Interviewer: The target is a type II toxin-antitoxin system MqsA family antitoxin from Pseudomonadota.

Target sequence: MKCPVCGAADLVHDTRDVPYAYKGETILIKHVTGEFCSSCSESVLDLAESDRVMKEMREFSKRVGAPRQL

Starting nanobody, numbered sequentially along the chain: EVQLQASGGGLVQPGGSLRLSCAASGISFSDYHTSWYRQAPGKQREVVATIEGESITAYQDSVEGRFTISRDMAKNTVYLQMNSLKPEDTAVYFCNAQDIADENIQYWGQGTQVTVSS

Modelled complex:
Amino acid sequence: MKCPVCGAADLVHDTRDVPYAYKGETILIKHVTGEFCSSCSESVLDLAESDRVMKEMREFSKRVGAPRQL
Amino acid sequence: EVQLQASGGGLVQPGGSLRLSCAASGISFSDYHTSWYRQAPGKQREVVATIEGESITAYQDSVEGRFTISRDMAKNTVYLQMNSLKPEDTAVYFCNAQDIADENIQYWGQGTQVTVSS
């Protein structure tokens, strides 16, 4: 119920778009469902949603770090 | 050289608490997905908790609400706070850091034993 990181606020179950930045580039990860802290930026996902989000982060990060194709 | 140093395990009674630590040198955790895994005797290693990016966390259903993964970037250290421990939490716990862009680049800490027994 309470945010496990800050302890100041309850987690709120929601579906939100979550920004992710990697090496100066930003993507918006769509439709992330989980528990969000109303006081800090912490979020808690189940493992299945976390796996989906991690794969999106990795695909984005590979593009940012990839050699130019031209 | 990259090193992950895990510590904080021990013997504790059911309902007790422990805090595991994993300090890194040679990498910054900000560039890695960081996780705690555990392995009980005769079982496969399983993910317990993970941090993705800066502040997205996830937990195995059996530990959610009892365990908290966190990190302190000033100390380059990842923690696992384990509360309300049960005998089924008995395992060797491992920290892991996996490169965000290249899943083939990852590092493991040495295991730390957690034993929950009366």
């Amino acid at each position: 119920m309470k945010c496990p990181v800050c302890g100041a606020a309850d987690l709120v179950h929601d579906t939100r778009d979550v920004p992710y930045a990697y090496k100066g580039e930003t993507i918006l990860i769509k439709h992330v469902t989980g528990e969000f802290c109303s006081s800090c930026s912490e979020s808690v996902l189940d493992l299945a949603e976390s796996d989906r989000v991690m794969k999106e982060m990795r695909e984005f990060s590979k593009r940012v770090g990839a050699p130019r194709q031209l | 050289e990259v090193q992950l140093q895990a510590s904080g395990g021990g013997l504790v009674q059911p309902g007790g608490s422990l805090r595991l630590s994993c300090a890194a040198s040679g990498i910054s955790f900000s560039d890695y997905h960081t996780s705690w895994y555990r392995q009980a005797p005769g079982k496969q290693r399983e993910v317990v908790a993970t941090i993705e990016g800066e502040s997205i966390t996830a937990y195995q259903d059996s530990v959610e609400g009892r365990f908290t993964i966190s990190r302190d970037m000033a100390k380059n250290t990842v923690y696992l706070q384990m509360n309300s421990l049960k005998p089924e939490d008995t395992a060797v716990y491992f920290c892991n850091a996996q490169d965000i862009a290249d899943e083939n680049i990852q590092y493991w800490g040495q295991g730390t034993q957690v034993t929950v027994s009366s």

Designer: All structures and binding outcomes here are computed predictions, not measurements.

Interviewer: With aspartate in place of both His33 and Glu103, does the nanobody bind more or less avidly?

Designer: Apparently neither; predicted binding is about unchanged. In CDR1, Asp33 gives up histidine's packing on the target's Met54 and Met57. In CDR3, Asp103 keeps the salt bridge to target Arg58 and adds one to Lys62. Loss and gain may cancel, and the starting design stays.

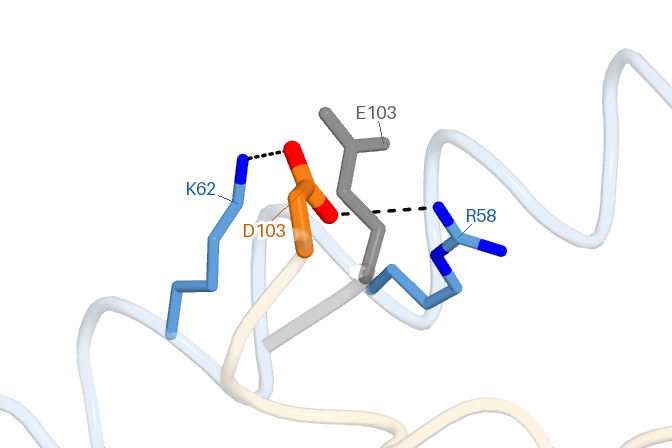
Aspartate in place of Glu103 near Arg58 and Lys62, with the old side chain gray, the new one orange and target residues blue. The close-ups each come from a single predicted structure, whose polar contacts are dashed; the text counts only contacts that most of the models share.

Interviewer: Is binding preserved with phenylalanine in place of His33 and serine in place of Gly53?

Designer: Preserved and improved, the predictions say. Phe33 covers the target's helical Met54 and Met57 and reaches Arg58, while Ser53 in CDR2 settles against target Tyr20. A nonpolar ring plausibly suits those methionines, though the swaps' effects can't be separated. Both enter the running best.

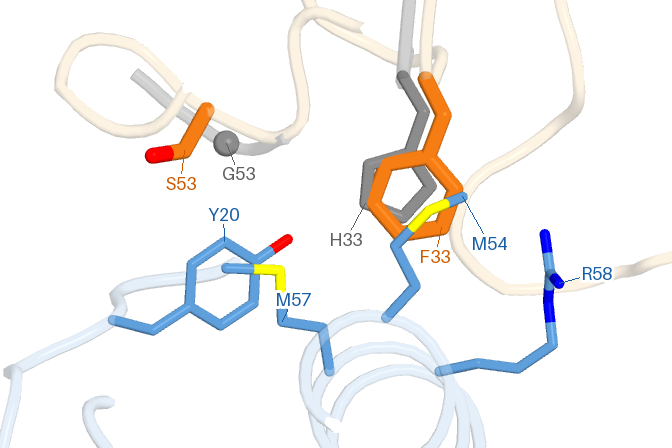
Phenylalanine in place of His33 and serine in place of Gly53, with target Tyr20, Met54, Met57 and Arg58.

Interviewer: Do arginine in place of Asp31, tryptophan in place of Ala58 and lysine in place of Glu103 favour binding?

Designer: They are predicted to disfavour it. Arg31 puts positive charge beside the target's Lys23, and Lys103 forfeits the salt bridges to Arg58 and Lys62. Trp58 reaches target Asp46, Leu47 and Ser50, but the binder's Val47 and Gln60 lose touch with Leu47. Charge or bulk could be responsible, and all three are dropped.

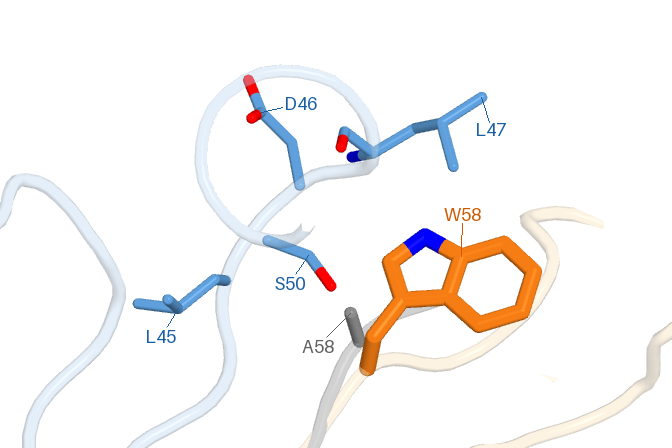
Tryptophan in place of Ala58, with target Leu45, Asp46, Leu47 and Ser50.

Interviewer: Do asparagine in place of Ser55, threonine in place of Ala58 and isoleucine in place of Tyr59 bring stronger binding?

Designer: No, modelled binding roughly matches the running best, which stands. Asn55 and Thr58 add hydrogen bonds to the target's Ser41 and Ser50, respectively, and Ile59 retains tyrosine's packing on Val44. New hydrogen bonds may merely replace ones made with water.

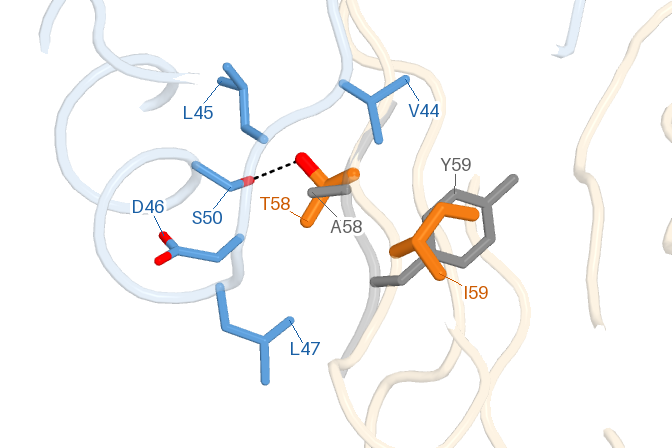
Threonine in place of Ala58 and isoleucine in place of Tyr59, with target Val44 through Leu47 and Ser50.

Interviewer: With valine in place of Ala101, does the binder hold on as well as before?

Designer: Just as well, by prediction. This CDR3 position extends its contact from the target's Ser61 to Tyr22 and Lys62. The extra packing brings no evident gain, so alanine stays.

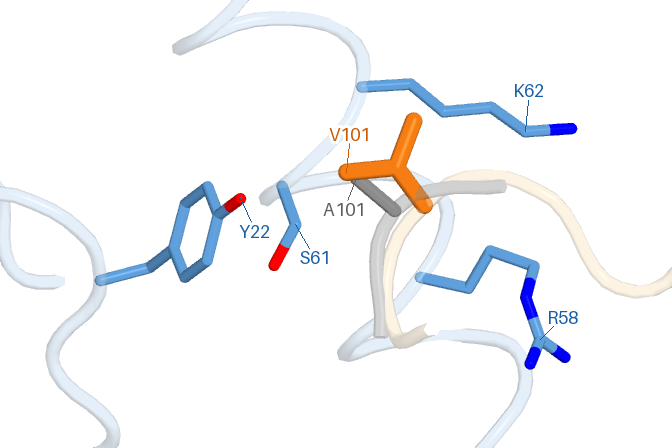
Valine in place of Ala101, with target Tyr22, Arg58, Ser61 and Lys62.

Interviewer: After leucine in place of Thr50, is binding more or less avid?

Designer: Neither, the predictions suggest. Leucine rests against the target's Met54, which threonine only grazes, while binder Glu64 loses contact with target Met1. The swap isn't kept.

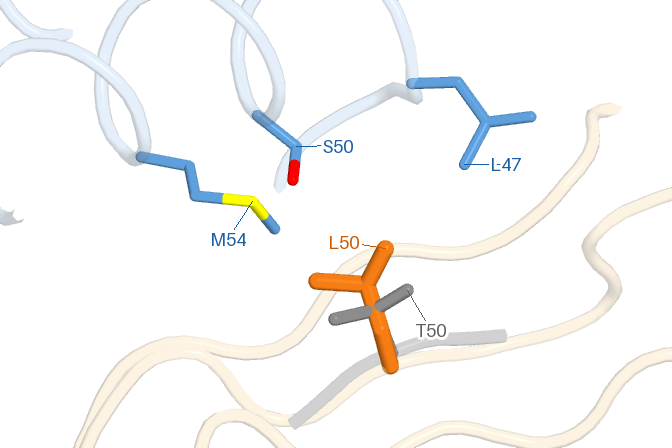
Leucine in place of Thr50, with target Leu47, Ser50 and Met54.

Interviewer: Is binding preserved with serine in place of Thr50, leucine in place of Ser53 and asparagine in place of Asp102?

Designer: No, predicted binding is reduced, so none is kept. Leu53 adds target Met57 to its Tyr20 contact, and the other two positions remain marginal. The binder's Tyr59 loses its backbone hydrogen bond to target Leu45, which may matter, but no single swap is clearly responsible.

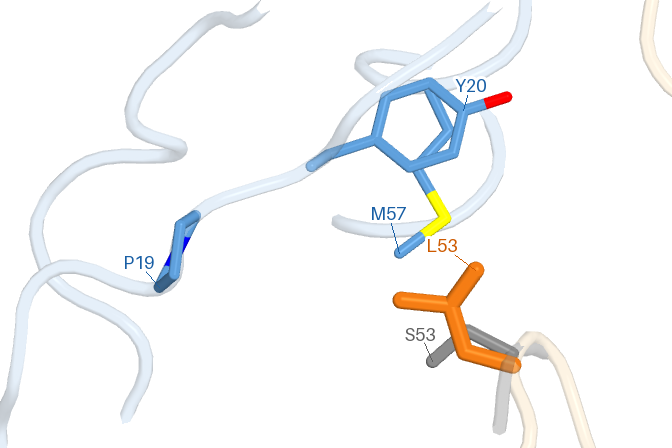
Leucine in place of Ser53, with target Pro19, Tyr20 and Met57.

Interviewer: Do glycine in place of Ala58 and valine in place of Ala101 favour binding or disfavour it?

Designer: Neither, as modelled. Glycine gives up alanine's packing on the target's Leu45, and valine again meets Tyr22, Ser61 and Lys62. Since valine alone changes little, that alanine methyl seems dispensable. The running best stands.

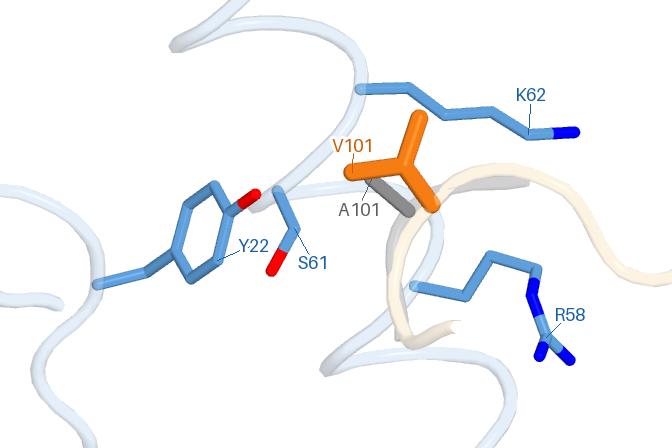
Valine in place of Ala101, with target Tyr22, Arg58, Ser61 and Lys62.

Interviewer: Do leucine in place of Glu52, valine in place of Ile56 and valine in place of Ala101 strengthen binding?

Designer: Yes, stronger binding is predicted, and all three carry forward. Leu52 gives up glutamate's hydrogen bond to the target's Ser50 but adds Val53 to its contacts with Ser50, Met54 and Met57. Val56 keeps target Leu45 and releases Val18. Val101 alone makes little difference, which points to the CDR2 pair, plausibly because leucine avoids burying a charge against an oily helix face.

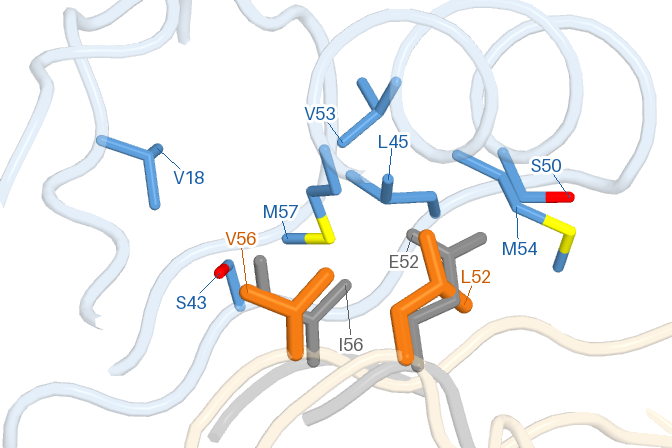
Leucine in place of Glu52 and valine in place of Ile56, with target residues including Leu45, Val53, Met54 and Met57.

Interviewer: With tyrosine in place of Ile100 and glutamate in place of Val101, does it hold on as well?

Designer: About as well, by prediction. Glu101 gains a hydrogen bond to the target's Tyr22 and a salt bridge to Lys23. Tyr100 still meets Tyr22 but loses the backbone hydrogen bond to Arg58, and binder Ser53 leaves Tyr20. These changes may offset each other, and neither swap stays.

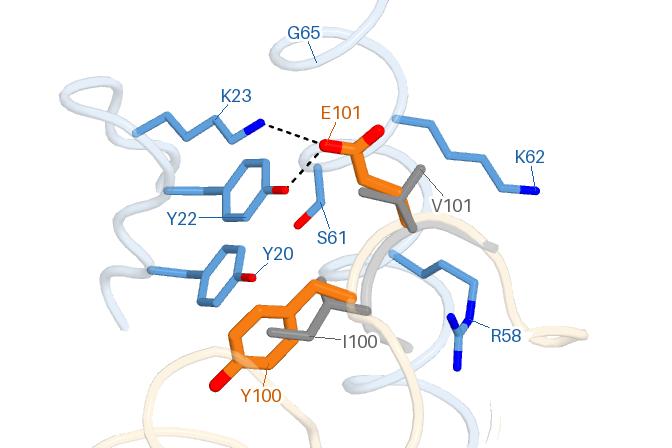
Tyrosine in place of Ile100 and glutamate in place of Val101, with target residues including Tyr22, Lys23 and Arg58.

Interviewer: After tyrosine in place of Asp102, does it bind more or less avidly?

Designer: Computed binding looks unchanged. Aspartate only brushes the target's Arg58, and tyrosine only brushes Pro67. The position seems peripheral, and aspartate remains.

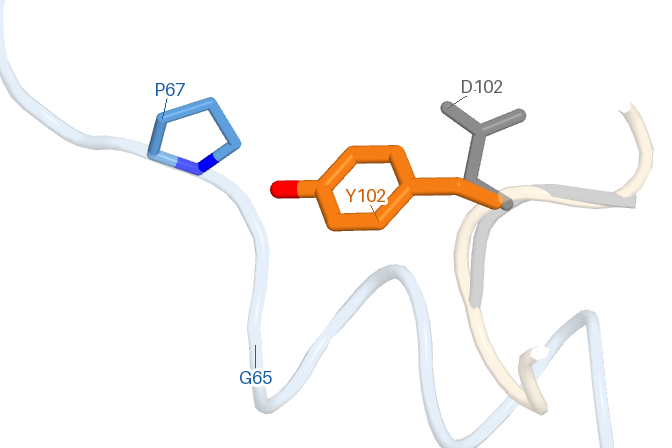
Tyrosine in place of Asp102, with target Gly65 and Pro67.

Interviewer: Is binding preserved with isoleucine in place of Phe33, phenylalanine in place of Ile100 and glycine in place of Glu103?

Designer: No, it's predicted to fall. Ile33 keeps only the target's Met54, losing Met57 and Arg58, and Gly103 cannot form the salt bridge to Lys62. Phe100 adds Tyr20 but loses the backbone bond to Arg58. The helix is less well covered, a likely cause, and the swaps are discarded.

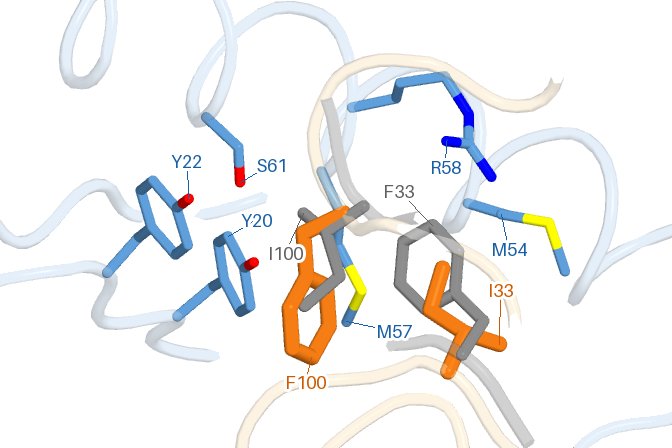
Isoleucine in place of Phe33 and phenylalanine in place of Ile100, with target Tyr20, Tyr22, Met54, Met57, Arg58 and Ser61.

Interviewer: Does histidine in place of Thr57 favour binding or disfavour it?

Designer: It favours predicted binding and joins the running best. This CDR2 position keeps its backbone hydrogen bonds to the target strand at Ser43 and Leu45, while the histidine ring lies against Glu42 and hydrogen-bonds to it. Binder Val56 also gains contact with Ser43. The ring probably helps secure the strand pairing.

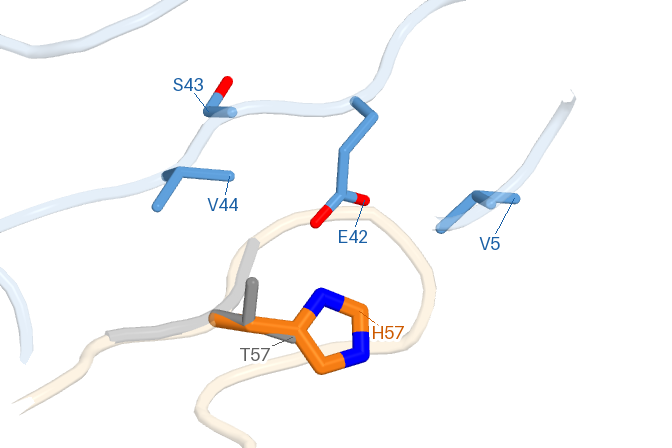
Histidine in place of Thr57, with target Val5, Glu42, Ser43 and Val44.

Interviewer: Do histidine in place of Tyr59 and threonine in place of Ile100 bring stronger binding?

Designer: No, modelled binding weakens sharply, and both are dropped. His59 keeps the backbone bond to the target's Leu45 but no longer covers Val44. Thr100 loses both the packing on Tyr22 and the backbone bond to Arg58. Two nonpolar contacts vanish together, so either or both could matter.

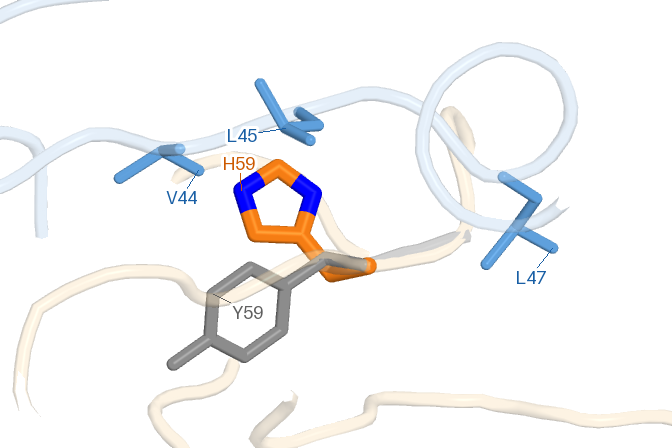
Histidine in place of Tyr59, with target Val44, Leu45 and Leu47.

Interviewer: With methionine in place of Phe33 and phenylalanine in place of Ile100, does it hold on as well?

Designer: Less well, by prediction, so neither is kept. Met33 touches the target's Met54 and Met57 but not Arg58, while Phe100 retains isoleucine's contacts. The lost reach may count, though Phe100 appears in both weaker candidates that carry it and can't be cleared.

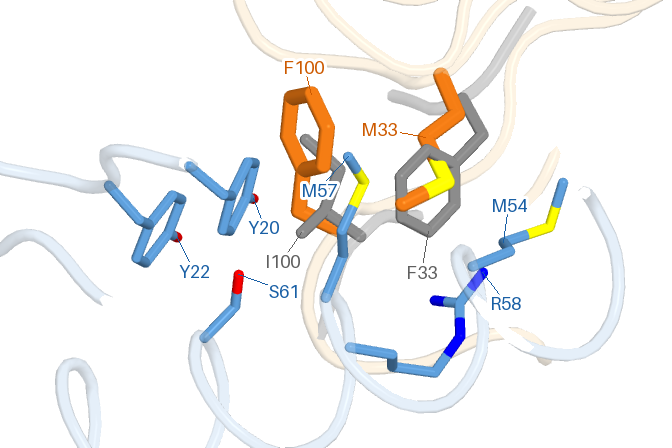
Methionine in place of Phe33 and phenylalanine in place of Ile100, with target Tyr20, Tyr22, Met54, Met57, Arg58 and Ser61.

Interviewer: After tryptophan in place of Phe33 and isoleucine in place of Leu52, is binding more or less avid?

Designer: Less avid, the predictions indicate, and both are set aside. Trp33 keeps phenylalanine's partners, but Ile52 misses the target's Val53. The binder's Ser53, Val56 and Ile100 also lose target Tyr20, Met57 and Tyr22, respectively. A larger ring or a different branching pattern may unsettle the fit.

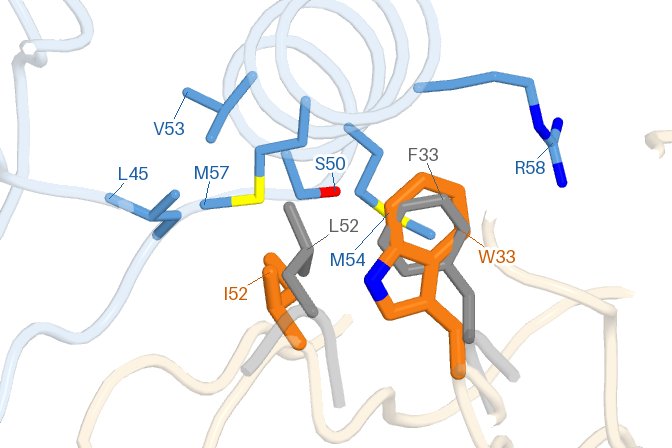
Tryptophan in place of Phe33 and isoleucine in place of Leu52, with target residues including Val53, Met54, Met57 and Arg58.

Interviewer: Which design comes out best overall?

Designer: The one carrying Phe33, Leu52, Ser53, Val56, His57 and Val101. Its predicted binding is far better than the starting design's, and its interface is modelled with confidence.

Final sequence: EVQLQASGGGLVQPGGSLRLSCAASGISFSDYFTSWYRQAPGKQREVVATILSESVHAYQDSVEGRFTISRDMAKNTVYLQMNSLKPEDTAVYFCNAQDIVDENIQYWGQGTQVTVSS

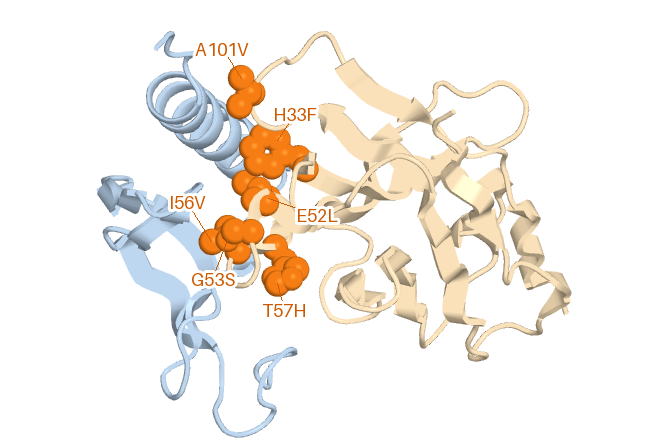
The whole final complex, with the target pale blue, the binder pale orange and side chains that differ from the start as orange spheres.

Interviewer: What does this target want from a binder?

Designer: The predictions favour nonpolar cover for the target helix around Val53, Met54 and Met57, best supplied here by the binder's Phe33 and Leu52. They also favour CDR2 backbone pairing with target Ser43 and Leu45, with binder His57 reaching Glu42 and a tyrosine or isoleucine at 59 covering Val44. In CDR3, they favour Ile100 against target Tyr22 and an acidic residue at 103 facing Arg58 and Lys62. Binder positions 101 and 102 look tolerant.

The cautions are less certain because they come from combined swaps. The predictions lean against positive charge facing the target's Lys23, Arg58 or Lys62, tryptophan at binder position 58, polar replacements at 59 and 100 together, and trading away Phe33. Extra contacts alone often leave predicted binding unchanged.